Sequence changes in a minibinder against a Planctomycetia tyrosine phosphatase domain protein

The target is a tyrosine specific protein phosphatases domain-containing protein from Planctomycetia, possibly a single domain of it.

Target sequence: MRHIDRRALWIGTARDARDMRAVLDAGIEAVVDLAKMCEPVQPTRELVYLRYPLVDGAGNPPWLIGTAAHAVADLLRRGVPTLVACDGGMSRSVVIAAIAVWHDAPDVSPDEHLRRIAANGPADVQPTLWAEVKQHACSASGAGYQRSE

Starting minibinder, 67 residues: RLLELYKEIAKGQLNAIREYAPNKTLRLIKSFEDDSSYYPGFLLRPIDEDTVVVRIGKDVSIYKLEN

Predicted structure:
Amino acid sequence: MRHIDRRALWIGTARDARDMRAVLDAGIEAVVDLAKMCEPVQPTRELVYLRYPLVDGAGNPPWLIGTAAHAVADLLRRGVPTLVACDGGMSRSVVIAAIAVWHDAPDVSPDEHLRRIAANGPADVQPTLWAEVKQHACSASGAGYQRSE
Amino acid sequence: RLLELYKEIAKGQLNAIREYAPNKTLRLIKSFEDDSSYYPGFLLRPIDEDTVVVRIGKDVSIYKLEN
Repeated sequence: MRHIDRRALWIGTARDARDMRAVLDAGIEAVVDLAKMCEPVQPTRELVYLRYPLVDGAGNPPWLIGTAAHAVADLLRRGVPTLVACDGGMSRSVVIAAIAVWHDAPDVSPDEHLRRIAANGPADVQPTLWAEVKQHACSASGAGYQRSE
Repeated sequence: RLLELYKEIAKGQLNAIREYAPNKTLRLIKSFEDDSSYYPGFLLRPIDEDTVVVRIGKDVSIYKLEN
């Protein structure tokens, strides 16, 4: 897993999220688990565990996308050190992390946030996934987290 | 301390589900204490397409997302 900039945010694989020793040693207090091909984590320690399994591509339910992005953004706003994990750590976790960081720093575009995170390490973002994430987690109707206030 | 934080996170996530699925209803269908194993943290996960489990310590709540 890899640390994102100066934030209390990590990106990783499903294996990283299931390695409790590594998670705790990094000081991670929350896991947002996007891995669809793995069984849920069974945490044995004090941990926030949120599972929102996503397909790496088009066709995810909009509510699942929006809620996953909200989860990471809310944890960041609360100062909770968070690992965002998908199966491979190269697409789903990258796009959700980019949107969550955009909520914290909205003066930089979602695309620029994605570019910065992707440049920081391994990334192979599915363009159809990114398009839907932007659609549903930045400004979609039913995106109450996106309140205009 | 942590318990208050976990409750706030859970409330926020349930509200987010409702807001991102405005054409569905998130209904609490079961609530109980599970002493079979201690869980000192907070967990939220689906158990199928329309059912979500929230656990804080021993307290378990099961929600259903209905059309």

The site combines a target strand, L47 to R51, and its flanking loops with a helical surface bearing target W63, G66, T67, H70, A71 and R78. The binder's first helix lies across this surface, while binder F42 and L44 form backbone hydrogen bonds with the strand. All structures and binding outcomes described here are computed, not measured. Residues belong to the binder unless identified as the target's.

1. The first mutant is L5Q/I17F/A21E/F42Y. Originally, L5 grazes target R78 and V80, I17 and A21 contact target W63, and F42 pairs with the target strand, covering its V48 and L50. Judged against the starting design, the changes confer greatly diminished predicted binding. F17 and E21 keep their predecessors' contacts, but Y42 only brushes target Y49, so lost strand pairing is a plausible cause.

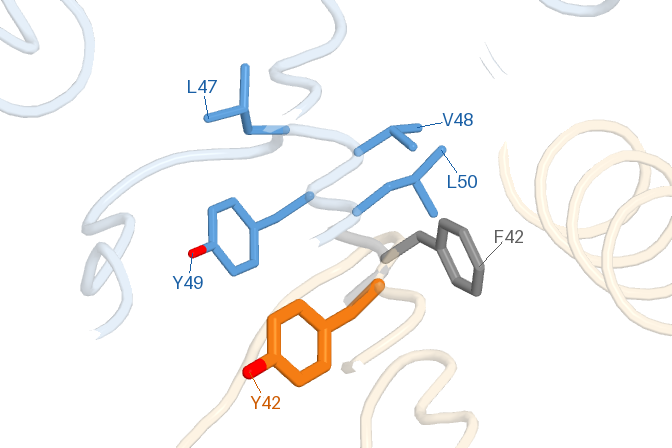
F42Y beside target L47 to L50, with the old side chain gray, the new one orange and target residues blue. These views use one predicted model apiece and draw its polar contacts as dashes; the discussion ignores those that don't recur across predictions.

2. E19G/Y20T/A21V alters the end of the first helix, where E19 has no lasting contact, Y20 covers target W63, G66 and T67, and A21 meets target W63. With these changes, the starting design is expected to remain the better binder. T20 and V21 touch only target W63. Reduced coverage or a helix destabilized by glycine could contribute, but neither is isolated.

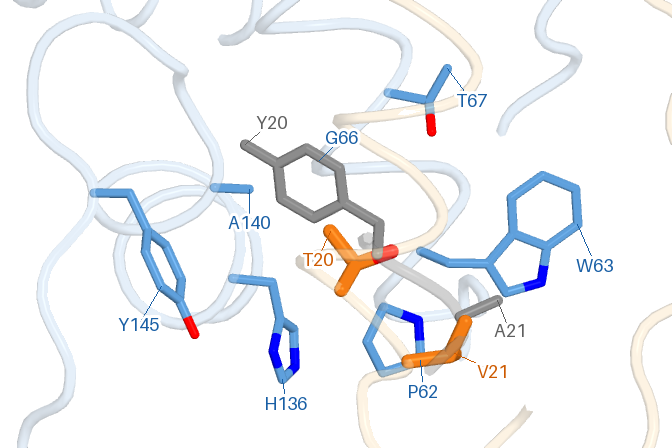
Y20T/A21V with target W63, G66, T67 and nearby residues.

3. E19S/Y20W/P40Y/G41Q changes the same helix end and the loop residues P40 and G41, which lie by target R45 and E46. In silico, affinity declines relative to the starting design. W20 reaches target H136 and A137, and Y40 pairs with target Y49, but the binder shifts and I17 leaves target W63. The new contacts apparently do not repay the displacement.

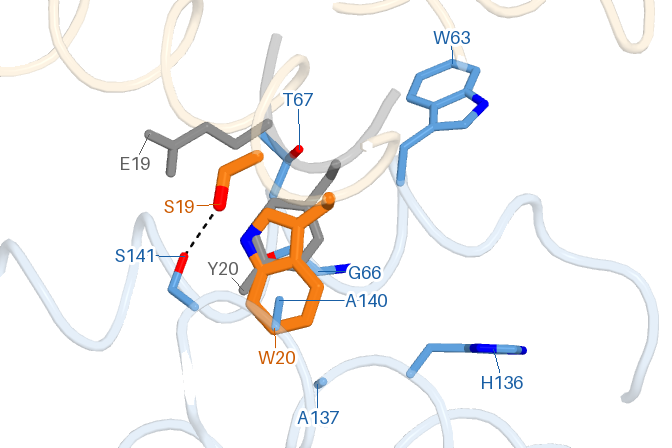
Y20W/E19S with target W63, G66, H136 and A137.

4. In A16L/E19Y/L43F, the replaced A16 rests on target H70, E19 is free, and L43, in the second strand, meets target Y49. Affinity is predicted to decrease. L16 keeps target H70, Y19 grazes target S139, and F43 adds target P43. These contacts do not explain the decline.

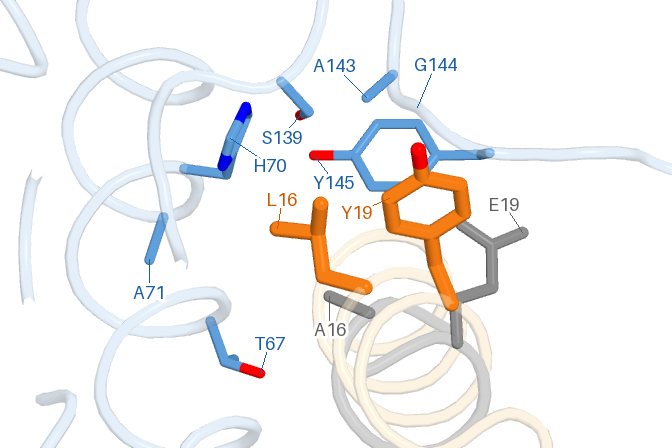
A16L/E19Y with target T67, H70, A71 and S139.

5. L2P/L5M/G41K replaces peripheral residues: L2 and G41 lightly touch target E46, and L5 lies near target V80. The binder bearing these changes is modelled to perform like the starting design, which is retained. M5 settles on target V80 and K41 on target E46, while F42 loses its bond to target L47. Gains and losses may cancel.

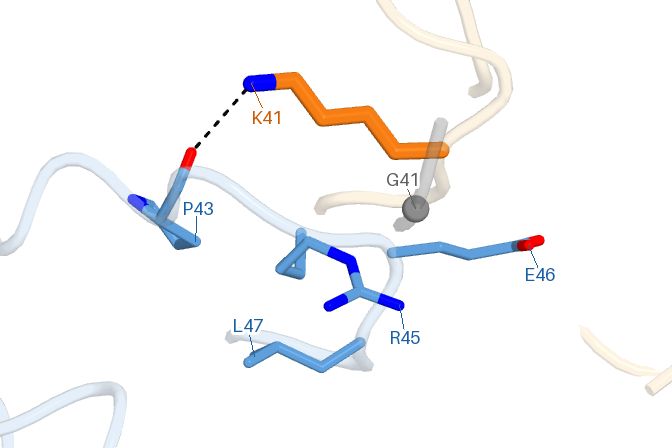
G41K with target P43, R45, E46 and L47.

6. Y6K/A16I/Y20L/L44R spans both parts of the site. Y6 contacts target V48, A16 and Y20 lie on the helical surface, and L44 pairs with the strand while covering target L50 and Y52. This mutant is predicted to bind far less tightly than the starting design. It cannot be placed reliably on the target; introducing charges at two hydrophobic contacts is one possible reason.

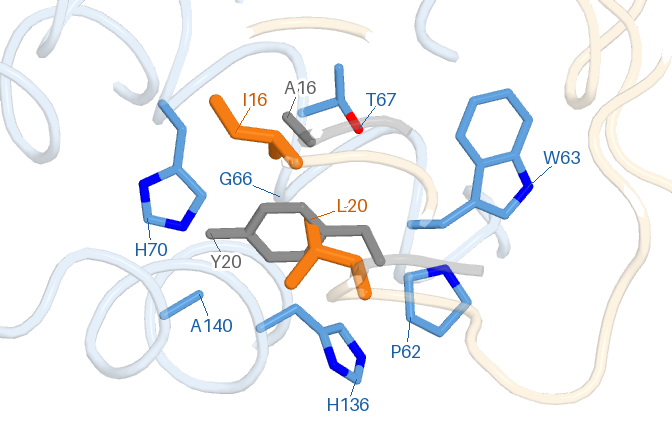
Y20L/A16I with target W63, G66, T67 and H70.

7. In L2K/I17E/Y39G/L65A, the original L2 grazes target E46, I17 and L65 contact target W63, and Y39 engages target P43 and L47. Compared with the starting design, the changes confer much weaker computed binding. No dependable bound arrangement emerges. Removing hydrophobic cover from the tryptophan may contribute, as may a more flexible loop.

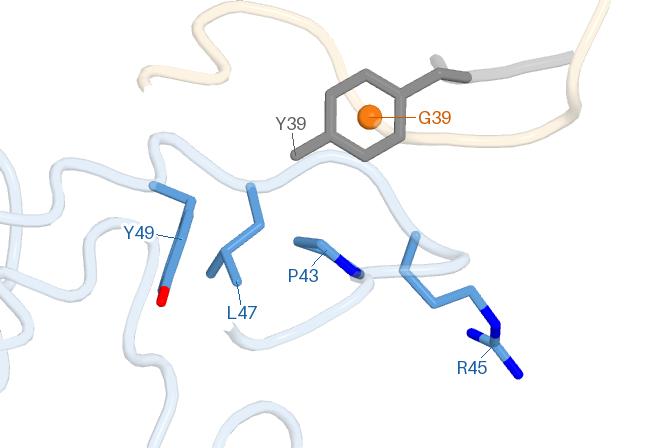
Y39G, laid onto the earlier design's pose, with target P43, R45, L47 and Y49.

8. Y6D/Q13I/I17V/A21L runs along the first helix. Y6 touches target V48; Q13 contacts target L50 and A71 and hydrogen bonds to target Y52; I17 and A21 meet target W63. If these changes are made, the starting design is expected to be much the better binder. The mutant's placement is uncertain, so contacts offer no explanation, although aspartate and β-branched residues generally suit helices poorly.

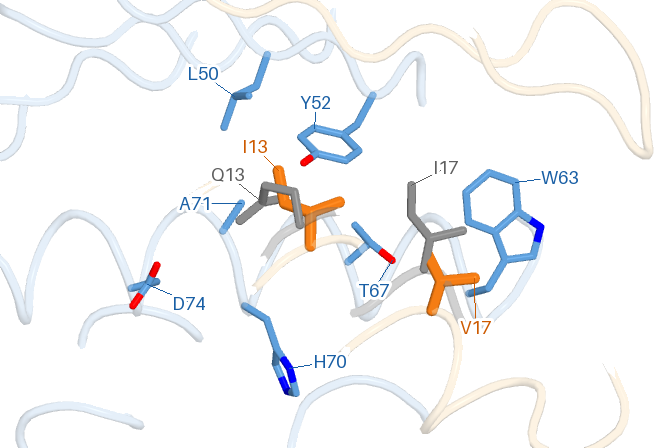
Q13I/I17V with target L50, Y52, W63, T67 and A71.

9. I9D/A16V/F42Y/L44I replaces I9, on target V48, A16, on target H70, and both strand-pairing residues. In silico, affinity falls far below that of the starting design. No trustworthy complex results. A carboxylate beside the valine or disturbed strand pairing could be responsible.

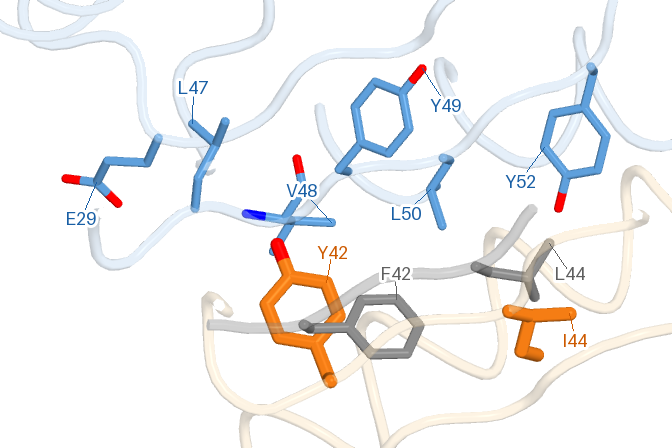
F42Y/L44I, laid onto the earlier design's pose, with target L47 to L50 and Y52.

10. Q13L/L44I/R45F/I47V combines a change at Q13, facing target L50, Y52 and A71, with three in the second strand. There L44 pairs with target Y49 and R51, R45 touches target P40 and R51, and I47 has no stable partner. Predicted affinity increases, and this mutant becomes the best design so far. The strand pairing slides by one residue: F45 takes over the role of L44, L43 replaces F42 on target V48, and V47 bonds to the backbone of target R51 while touching target Y52 and W63. L13 keeps target L50 and A71. The new register probably seats hydrophobic side chains better, although no single change can be credited.

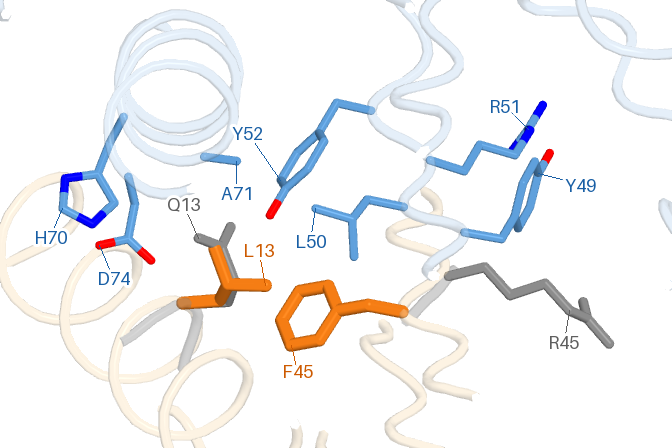
Q13L/R45F with target Y49 to Y52, H70 and A71.

11. Y39F/F42Q/F45P is made on mutant 10, where Y39 and F42 touch target P43 and F45 pairs with the target strand. The resulting binder is predicted to underperform its parent by a wide margin. It docks differently, with F39 and Q42 disengaged and P45 only skimming target P40. Proline lacks both the backbone NH and the aromatic ring of F45, making it a likely contributor.

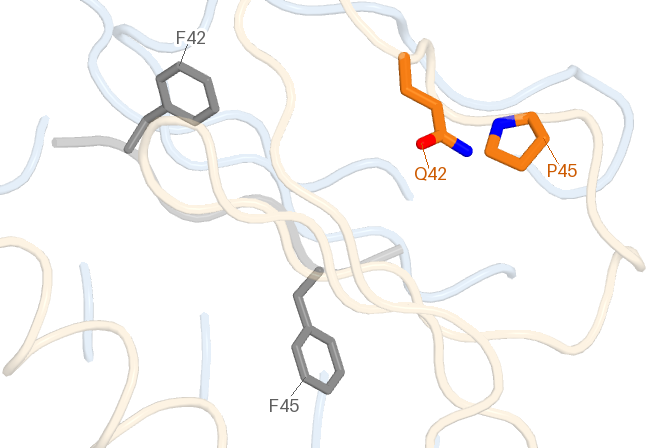
F45P/F42Q, with the earlier binder laid onto the mutant's pose and no target residue drawn.

12. In E19K/P46V/E66V, neither glutamate has a persistent target contact, and P46 just reaches target R51. By prediction, this mutant may well bind more tightly than mutant 10, and it becomes the best design so far. K19 meets target S141, V46 lies against target Y49 and R51, and V66 stays off the interface. Valine probably suits the paired strand better than proline, though the other changes may also help.

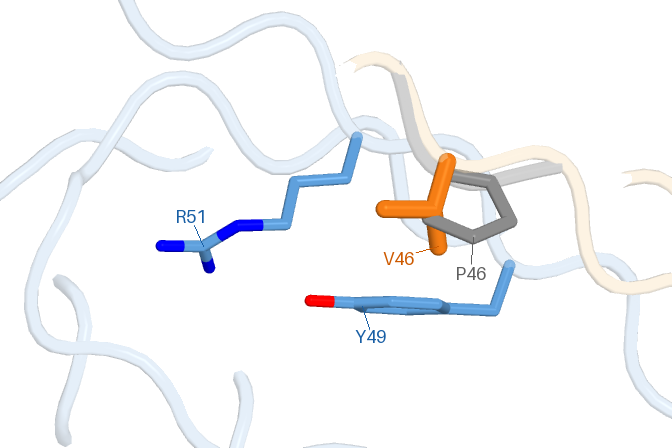
P46V with target Y49 and R51.

13. A21G/Y39F/L43W/E49A is made on mutant 12. There A21 and, faintly, E49 touch target W63, Y39 grazes target R45, and L43 pairs with target L47 and Y49 while covering target V48. Judged against the best design so far, the changes confer sharply diminished predicted binding. The binder shifts, W43 rests on target Y49, and pairing passes from F45 back to F42 and I44. Tryptophan may be too bulky for the leucine's place in the newer register.

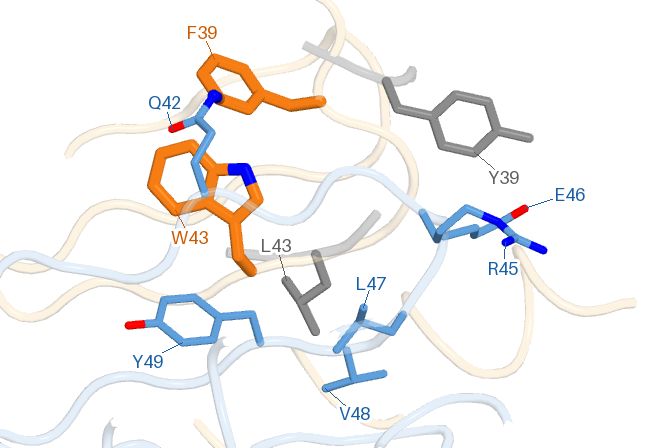
L43W/Y39F with target Q42 and R45 to Y49.

14. Y6N/Y20A/Y39I removes three tyrosines: Y6 on target V48, Y20 on target W63, G66 and T67, and Y39 near target R45. With these changes, the best design so far is expected to be roughly matched, and it is retained. N6 and I39 make only glancing contacts, and A20 keeps target W63. None of these rings appears essential in this background.

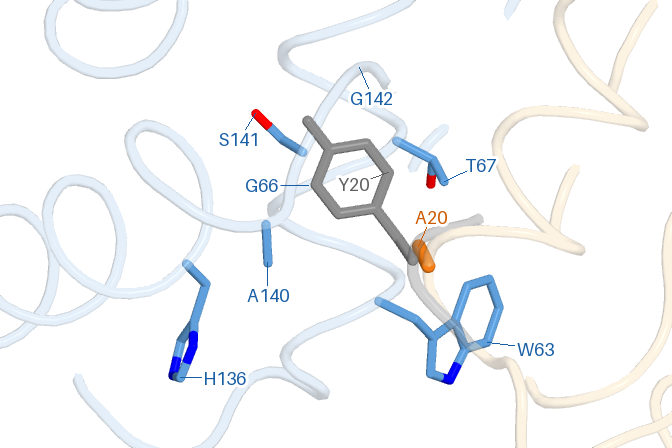
Y20A with target W63, G66, T67 and nearby residues.

15. I9D/I17V/L43W alters I9, now against target R78, I17, on target W63 and T67, and the strand-pairing L43. In silico, affinity declines steeply relative to the best design so far. D9 forms a salt bridge with target R78 as E8 loses its own, and V17 keeps the isoleucine's contacts. Pairing again slips back to F42 and I44, supporting the inference that W43 disfavors the newer register.

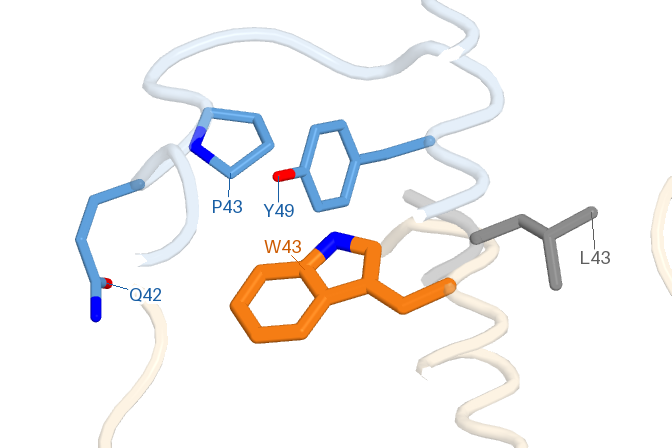
L43W, with the earlier binder laid onto the mutant's pose, beside target Q42, P43 and Y49.

16. L43I/F45V/V47S changes the residues that pair with the target strand and cover target V48, L50, Y52, W63 and L64. Affinity is expected to decrease. All three replacements make only faint contact with the strand. Isoleucine and valine generally favor strands, so side-chain size and shape seem to matter beyond that preference.

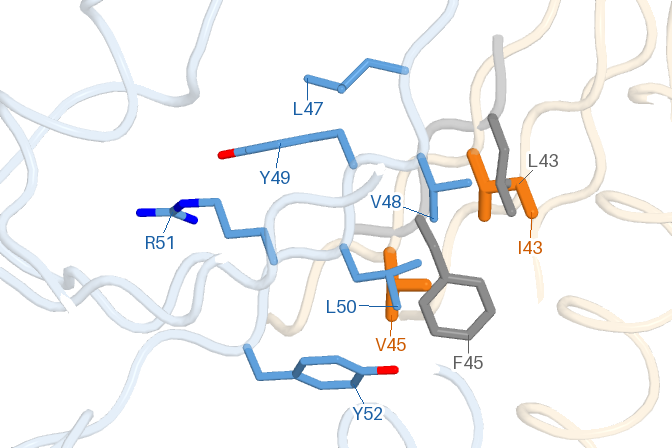
F45V/L43I with target L47 to Y52.

17. In L13E/A21N/I29V, the original L13 contacts target L50 and A71, A21 contacts target W63, and I29, in the first strand, is outside the interface. The mutant is modelled to perform like the best design so far and is not carried forward. N21 keeps target W63. E13 hydrogen bonds to target Y52 and H70, perhaps offsetting lost hydrophobic contact and repulsion from target D74.

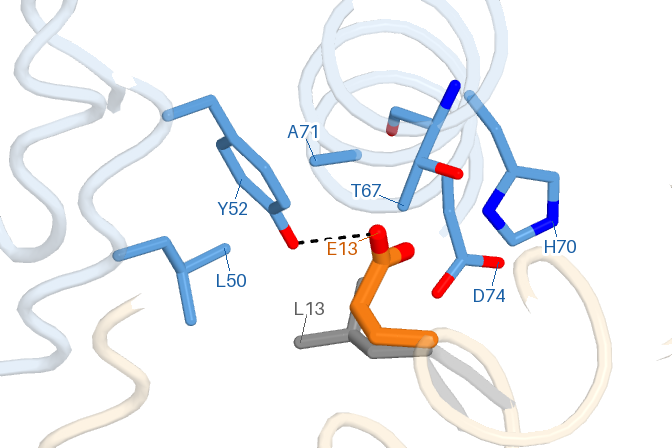
L13E with target L50, Y52, H70, A71 and D74.

18. I9D/L13I/E49W replaces I9 on target R78, L13 on target L50 and A71, and the loop residue E49 near target W63. This mutant is predicted to bind much less tightly than the best design so far. W49 gains contacts with target K36, V55, P61 and L64, but I13 loses target A71 and L43 loses its bond to target L47. D9 again takes the salt bridge from E8. Peripheral gains apparently cannot make up for disturbing the main interface.

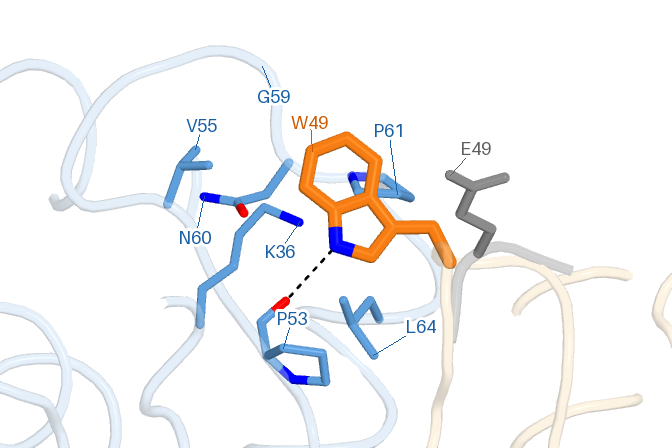
E49W with target K36, P53, V55, P61 and L64.

19. K19I/Y20W/L43G affects K19 on target S141, Y20 on the helical surface and L43 on target V48. Against the best design so far, the changes confer greatly diminished computed binding. I19 disengages, while W20 extends to target H136, A137 and A140. The binder shifts, G43 scarcely reaches the strand, and F45 loses its pairing, suggesting that the leucine side chain helps hold the strand in place.

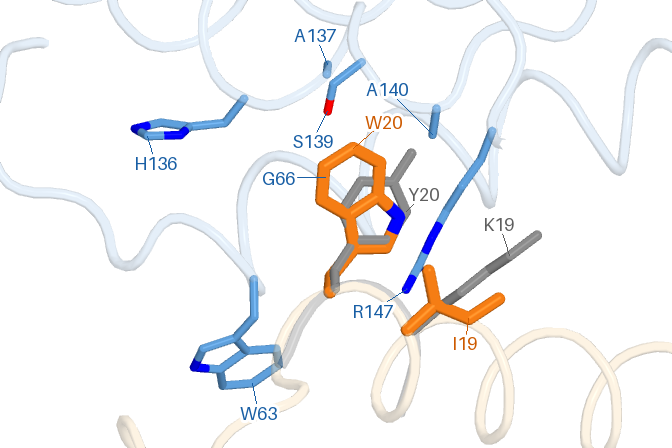
Y20W/K19I with target W63, G66, H136, A137 and A140.

The best design overall is mutant 12, which carries Q13L/E19K/L44I/R45F/P46V/I47V/E66V. Its interface is modelled with confidence, and it is predicted to bind far better than the starting design.

Final sequence: RLLELYKEIAKGLLNAIRKYAPNKTLRLIKSFEDDSSYYPGFLIFVVDEDTVVVRIGKDVSIYKLVN

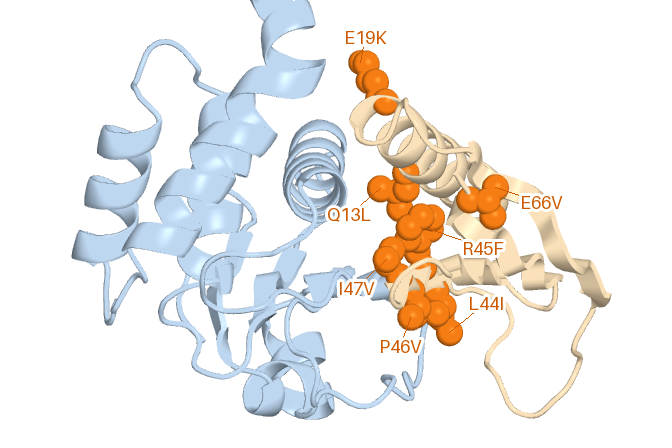
The final complex, with the target pale blue, the binder pale orange and side chains that differ from the start as orange spheres.

The predictions favor a binder strand paired with target L47 to R51 and supported by fitted hydrophobic side chains: leucine at 43 on target V48, phenylalanine at 45 on target L50 and Y52, valine at 46 on target Y49 and R51, and valine at 47 toward target Y52, W63 and L64. They also favor nonpolar I17 and L65 around target W63, a small A16 against target H70, and E8 with I9 at target R78. Position 13 accepts leucine or a hydrogen-bonding glutamate, and the tyrosines at 6, 20 and 39 appear replaceable.

Because changes always come in groups, the features to avoid are inferred. Weaker predicted binding accompanies tryptophan or glycine at 43, proline at 45, smaller residues at 45 and 47 together, aspartate at 9 and isoleucine at 13. Extra tryptophan contacts from 20 or 49 do not rescue designs whose main interface is disturbed.